Researcher: The target is bacterial large ribosomal subunit protein bL21: MAKFAIIKTGGKQYIVTPGMKLKIEKITPPKEGGLINFGEILAVGDNEEAKIEFGKPFLNGRKVSAELVSEGRGKKVTITRFHSKTRYHKKKGHRQPFSEVLIKDIA

The starting nanobody, numbered sequentially along its chain, is: QWQLVESGGGLVQAGGSLRLSCTASGFAVSDFIMGWYRQTAGNEREWVAFILEDGSTMYADSVKGRFTISRDNAKNTVYLQMNSLKPEDTAVYYCAAWDDDRGVLSWGQGTPVTVSS

Here is the predicted structure of the unmutated complex.
């Protein structure tokens, strides 16, 4: 798979390729498990040809689609002494919601 | 006012290594998609590597595993570590900054790299 894209969603940038799973800022799920279509496509490129097209700032006419795979919250980082024994509830409040998606097509 | 200045290019034998530097002034490298391109005479510039604002990286297939892009925000500098160099890596290397808010791509002046066989 030579194609990749740079998308912007939830204020963050992601490099994506077809078949890739990634965790992004939580999105509203599509109705009945339909495809997610990312609207803010910053760039599309090709690793093998070493080419990239940047938007101004977005590429109109290009498409990046994905499936929602799961939803959740970010894991707490491991190892403090509080973590190794039990949950330390005072530190757990900074887990951000996420959506995990599978990139299907970059057109 | 905004400048990107590349350095570190030169002549190296095949199999050797070089580290290119790109120092920015007038803006913070952490606020932009920073990248390296290269160009041989008579050809279009080709993409080499990018580093996103969050530090995620992407490489062209021809350099993957040999080149590493990195960033030092305190020095406002982006690096390209080039290992296992081949004659086909001979090019002028350009640093670039892409402003995703305005959609503007800015370039440095370039630093020549020659890899002899």
């Amino acid at each position: 798979m030579a194609k990749f894209a740079i998308i912007k969603t939830g204020g963050k940038q992601y490099i994506v390729t077809p078949g890739m799973k990634l965790k992004i800022e939580k999105i509203t799920p599509p109705k009945e498990g339909g495809l997610i279509n990312f609207g803010e496509i910053l760039a599309v490129g090709d690793n093998e040809e070493a080419k990239i097209e940047f938007g101004k700032p977005f590429l109109n006419g290009r498409k990046v689609s994905a499936e929602l795979v799961s939803e959740g919250r970010g894991k707490k980082v491991t190892i403090t002494r509080f973590h190794s024994k039990t949950r330390y509830h005072k530190k757990k409040g900074h887990r951000q919601p996420f959506s995990e998606v599978l990139i299907k097509d970059i057109a | 006012q905004w400048q990107l200045v590349e350095s570190g290019g030169g002549l190296v034998q095949a199999g050797g290594s070089l580290r290119l530097s790109c120092t920015a002034s007038g803006f913070a490298v952490s606020d932009f998609i920073m990248g390296w391109y290269r160009q041989t005479a008579g050809n279009e510039r080709e993409w080499v590597a990018f580093i996103l604002e969050d530090g995620s990286t992407m490489y062209a297939d021809s350099v993957k595993g040999r080149f590493t892009i990195s960033r030092d925000n305190a020095k406002n500098t982006v690096y390209l570590q080039m290992n296992s160099l081949k004659p086909e890596d001979t090019a002028v290397y350009y640093c670039a900054a892409w402003d995703d808010d305005r959609g503007v791509l800015s370039w440095g002046q370039g630093t020549p790299v020659t890899v002899s066989s």

Modeller: Every structure and binding outcome here is a computed prediction, with no measurement behind it.

Researcher: The first round is Phe50Lys in the binder's CDR2, where phenylalanine rests against target Ile52. What happens?

Modeller: The variant is predicted to bind far more weakly, so the starting design remains the baseline. No reliable binding arrangement emerges, probably because a charge is costly to bury against a hydrophobic surface.

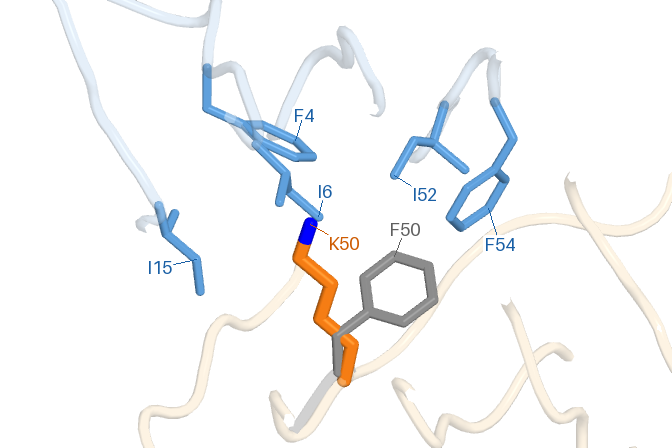
Phe50Lys overlaid on the earlier pose, with the old side chain gray, the new one orange, and target Phe4, Ile6, Ile15, Ile52 and Phe54 blue. Dashes in these pictures mark polar contacts in a single prediction; only those that persist from model to model count as bonds in the text.

Researcher: What about Gly103Val in CDR3? The glycine grazes the target loop at Gly55, Lys56 and Pro57.

Modeller: It scores below the baseline and is dropped. Its placement is uncertain, but a branched side chain may crowd that loop or restrict the CDR3 backbone.

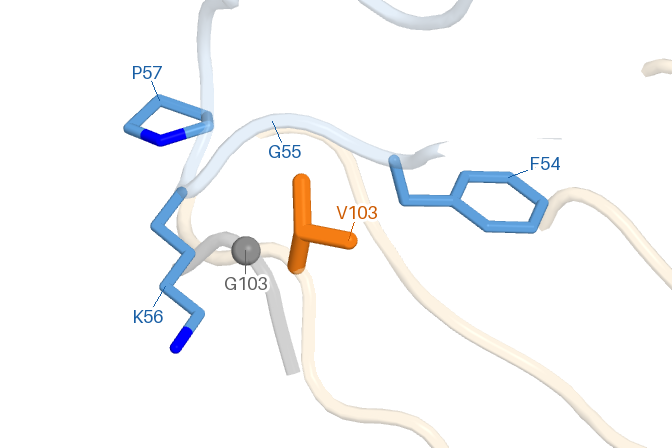
Gly103Val overlaid on the earlier pose, beside target Phe54 to Pro57.

Researcher: And Phe50Tyr, adding a hydroxyl to the ring that meets target Ile52?

Modeller: That is predicted to be very harmful, and phenylalanine stays. No dependable pose results, and the likely difficulty is burying a polar group without a hydrogen-bond partner.

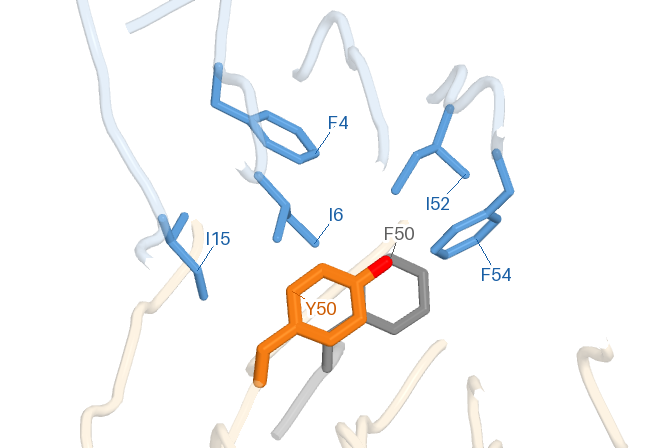
Phe50Tyr among target Phe4, Ile6, Ile15, Ile52 and Phe54.

Researcher: How does Gly103Leu fare, replacing the glycine that skims target Gly55 to Pro57?

Modeller: It scores far below the baseline and is discarded. The binder again cannot be placed with confidence, consistent with there being little room here.

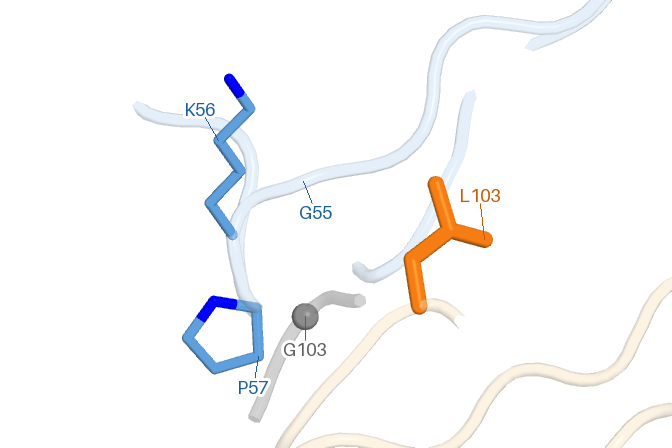
Gly103Leu overlaid on the earlier pose, near target Gly55, Lys56 and Pro57.

Researcher: Trp98Tyr changes a CDR3 residue lying against target Leu42, Phe54 and Pro57. What follows?

Modeller: Tighter binding is predicted, and this becomes the baseline. Tyrosine still meets target Leu42 and Phe54 and adds hydrogen bonds to the backbone of Gly55 and Pro57. A ring with a hydroxyl seems suited to a hydrophobic patch bordered by exposed backbone.

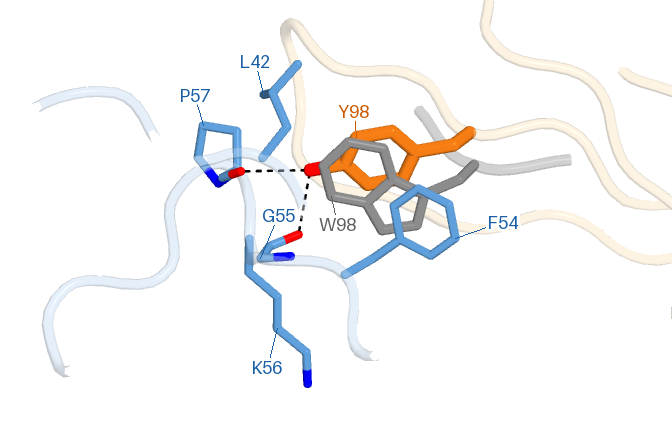
Trp98Tyr with target Leu42 and Phe54 to Pro57.

Researcher: What of Leu52Lys in CDR2? The leucine contacts target Ile6, Gln13, Tyr14 and Ile15.

Modeller: Predicted binding is much weaker, so leucine stays. There is no trustworthy pose, but the target's isoleucines presumably need a nonpolar partner.

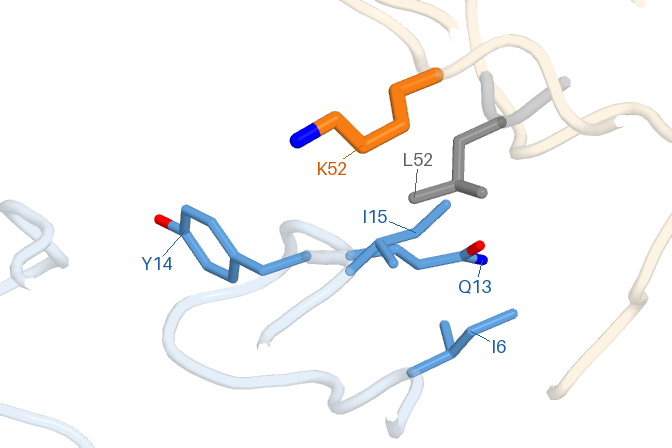
Leu52Lys with target Ile6, Gln13, Tyr14 and Ile15.

Researcher: Phe50Tyr comes up again, now alongside binder Tyr98. In this baseline the phenylalanine touches target Phe4, Ile6, Ile15 and Ile52.

Modeller: It scores below the baseline and is not kept. Tyrosine contacts target Ile52 and Phe54 but leaves Phe4, Ile6 and Ile15, as though that patch rejects the hydroxyl. Binder Leu52 also loses target Tyr14, while binder Trp47 gains target Asn47.

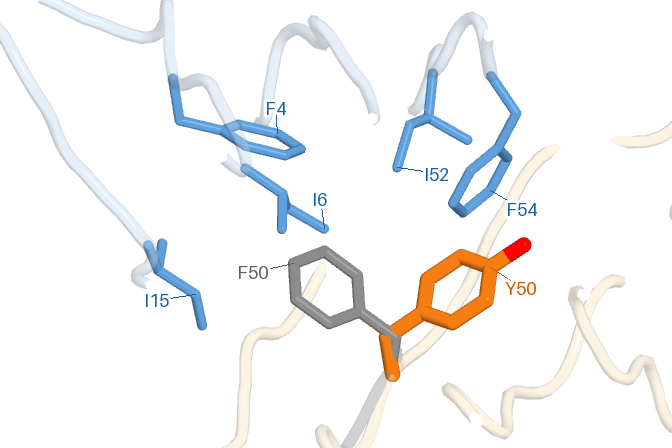
Phe50Tyr beside target Phe4, Ile6, Ile15, Ile52 and Phe54.

Researcher: And Ser56Gln in CDR2, where serine only brushes target Ile15?

Modeller: This is predicted to be helpful and is carried forward. Glutamine hydrogen-bonds to the backbone of target Gln13, so its longer reach may explain the gain. Elsewhere, binder Trp47 picks up target Asn47, binder Tyr59 loses its backbone hydrogen bond to that residue, and binder Leu52 loses target Tyr14.

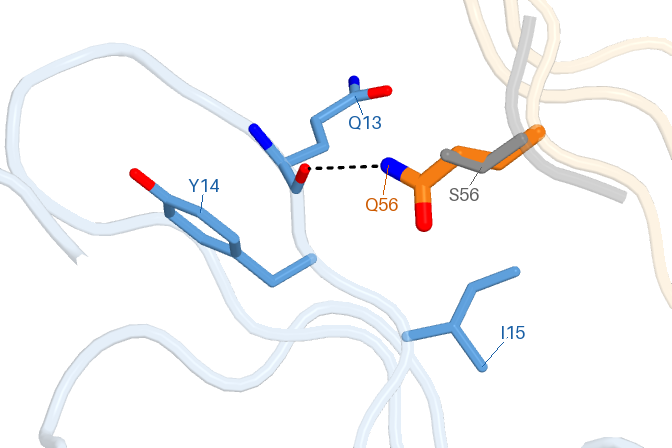
Ser56Gln alongside target Gln13, Tyr14 and Ile15.

Researcher: The next round is Asp101Arg/Arg102Thr in CDR3. The aspartate forms a salt bridge with target Lys8, and the old arginine lightly touches target Lys56 and Pro57.

Modeller: The pair scores above the baseline and replaces it. Binder Arg101 gives up the bridge and grazes target Pro57, binder Thr102 keeps the faint loop contacts, and binder Glu44 gains a salt bridge to target Lys51. These contacts offer no clear explanation, and neither substitution can be credited alone.

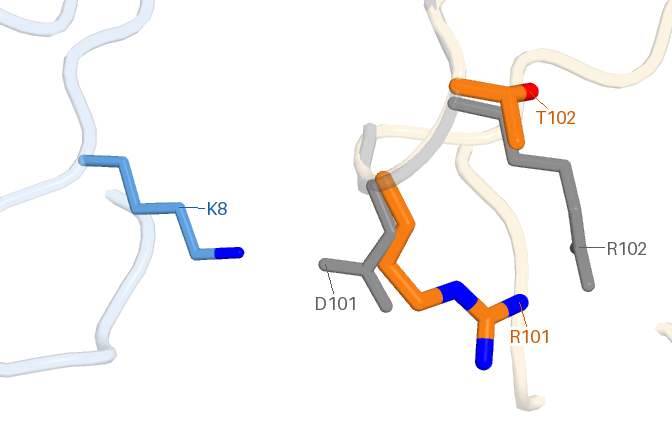
Asp101Arg/Arg102Thr with target Lys8.

Researcher: What does Thr57Ala do? This CDR2 threonine has only glancing contact with target Ile15.

Modeller: It scores about level with the baseline, which is retained. Alanine grazes the same residue, suggesting that the side chain matters little. The bridge from binder Glu44 to target Lys51 disappears without evident cost.

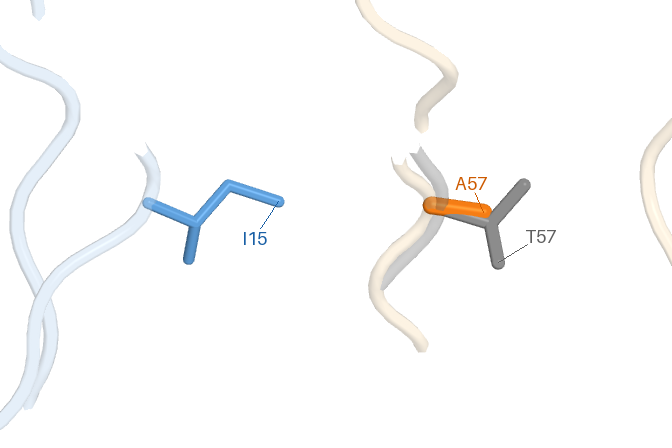
Thr57Ala near target Ile15.

Researcher: How about Phe50Val, replacing the ring that sits against target Phe4, Ile6, Ile15 and Ile52?

Modeller: It is predicted to bind more tightly and becomes the baseline. Valine itself makes no persistent target contact, but binder Leu52 regains target Tyr14, and binder Gln56 now leans on target Ile15 and hydrogen-bonds to its backbone. A smaller nonpolar residue may let CDR2 settle without burying the polar groups of lysine or tyrosine.

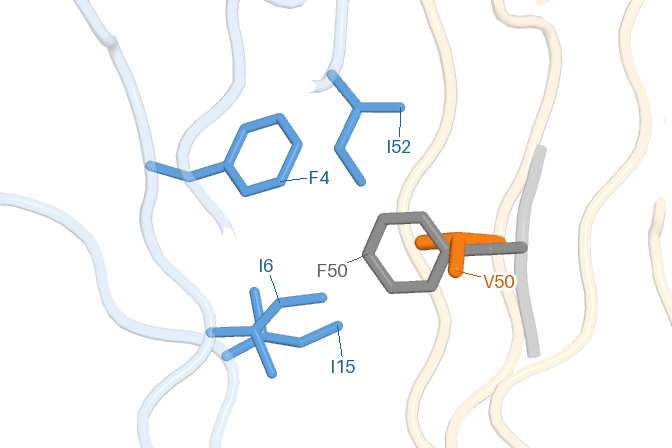
Phe50Val with target Phe4, Ile6, Ile15 and Ile52.

Researcher: And Met58Val in CDR2, where methionine lies on target Phe4 and Ile15?

Modeller: It is predicted to be harmless but brings no gain, so methionine stays. Valine keeps both contacts, which may be enough, although binder Gln56 and Leu105 stop packing against target Ile15 and Phe54, respectively.

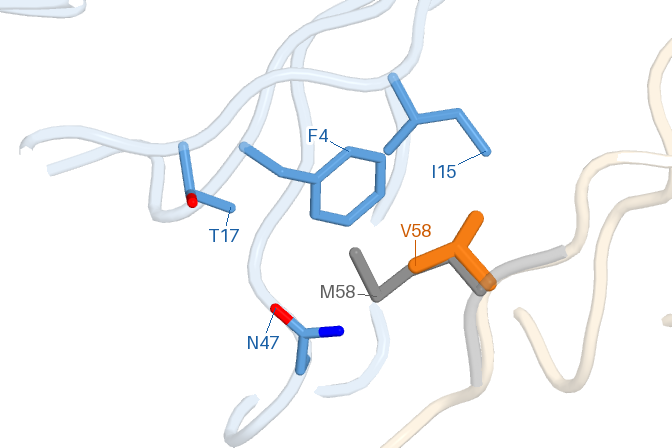
Met58Val with target Phe4, Ile15, Thr17 and Asn47.

Researcher: Thr102Tyr enlarges a CDR3 residue that skims target Lys56 and Pro57. What is the result?

Modeller: Predicted binding is essentially unchanged, and the baseline stands. Tyrosine only skims the same residues, so its ring probably goes unused. Binder Asp100 loses its packing against target Lys8.

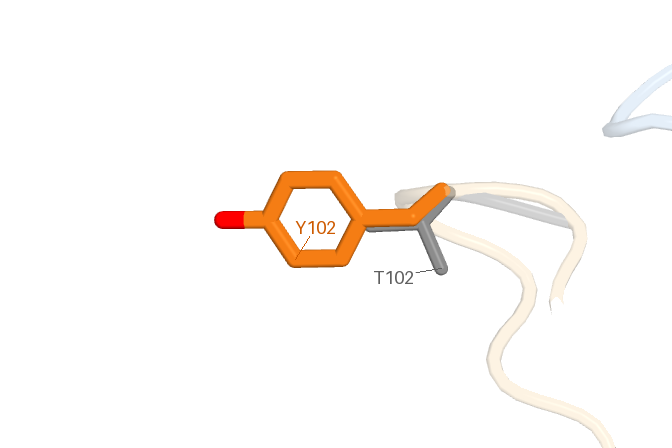
Thr102Tyr, with no target residue close enough to draw.

Researcher: What about Leu105Pro in CDR3, where leucine contacts target Phe54?

Modeller: The two score about the same, and leucine is kept. Proline has no lasting target contact, which suggests that this packing is dispensable.

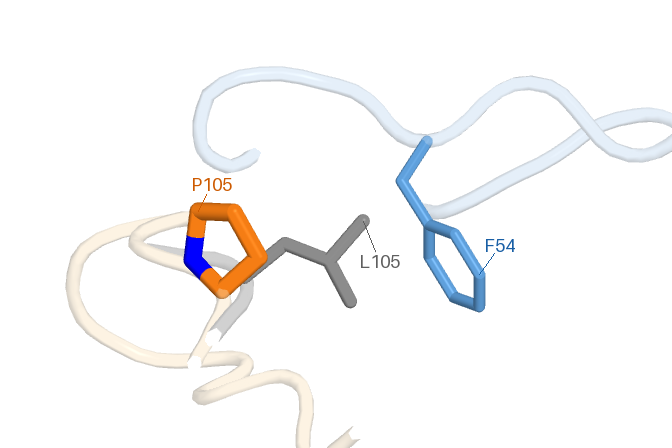
Leu105Pro near target Phe54.

Researcher: Arg101Tyr/Gly103Met alters CDR3, where the arginine brushes target Pro57 and the glycine brushes target Gly55 to Pro57. How does it compare?

Modeller: The pair is predicted to be harmful and is set aside. Tyrosine finds no stable contact, while methionine presses on target Lys56 and Pro57. Binder Tyr98 loses packing with target Leu42 and Gly55, and binder Glu53 loses a backbone hydrogen bond to target Gln13. Crowding at binder position 103 would fit the valine and leucine results, though this round cannot separate the substitutions.

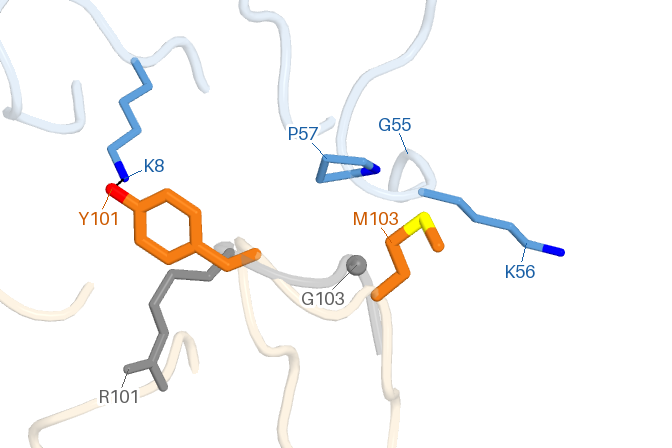
Arg101Tyr/Gly103Met with target Lys8, Gly55, Lys56 and Pro57.

Researcher: And Asp54Leu in CDR2, where aspartate just reaches target Gln13?

Modeller: It is predicted to be neutral and is not adopted. Leucine rests against target Lys12, but binder Gln56 loses its bond to the target's Gln13 backbone and binder Leu105 leaves target Phe54. The changes may cancel out.

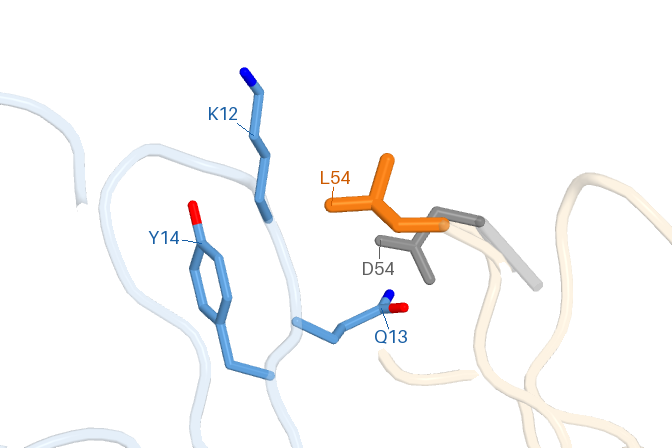
Asp54Leu with target Lys12, Gln13 and Tyr14.

Researcher: Which design is best overall?

Modeller: The one carrying Phe50Val/Ser56Gln/Trp98Tyr/Asp101Arg/Arg102Thr, which has a confidently modelled interface and is predicted to bind far more tightly than the start: QWQLVESGGGLVQAGGSLRLSCTASGFAVSDFIMGWYRQTAGNEREWVAVILEDGQTMYADSVKGRFTISRDNAKNTVYLQMNSLKPEDTAVYYCAAYDDRTGVLSWGQGTPVTVSS

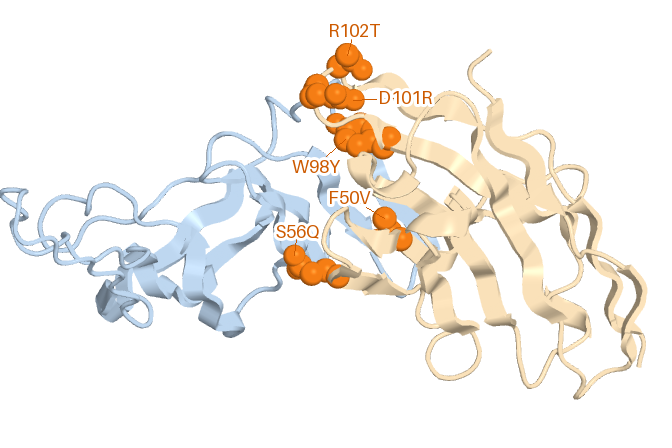
The whole final complex, with the target pale blue, the binder pale orange and side chains that differ from the start as orange spheres.

Researcher: What does this target want from a binder?

Modeller: The predictions favor nonpolar cover for its hydrophobic strands. The binder's framework aromatics Tyr37 and Trp47 meet target Ile52, while binder Leu52 and Met58 together cover target Phe4, Ile6 and Ile15. Valine does about as well at binder position 58 and is preferred at 50, where small and nonpolar appears best.

Around that core, they favor polar groups that reach the target's backbone: binder Tyr98 to Gly55 and Pro57, and binder Gln56 to Gln13 and Ile15. Binder Glu53 and Asp100 bond to target Gln13, Asp100 also pairs with target Lys8, and binder Asp61 shares a backbone hydrogen bond with target Asn47, although these positions, like the framework aromatics, are never varied.

Binder positions 54, 57, 102 and 105 tolerate the single substitutions tried. The predictions argue against lysine or tyrosine at binder position 50, lysine at 52, and bulky replacements for the glycine at 103.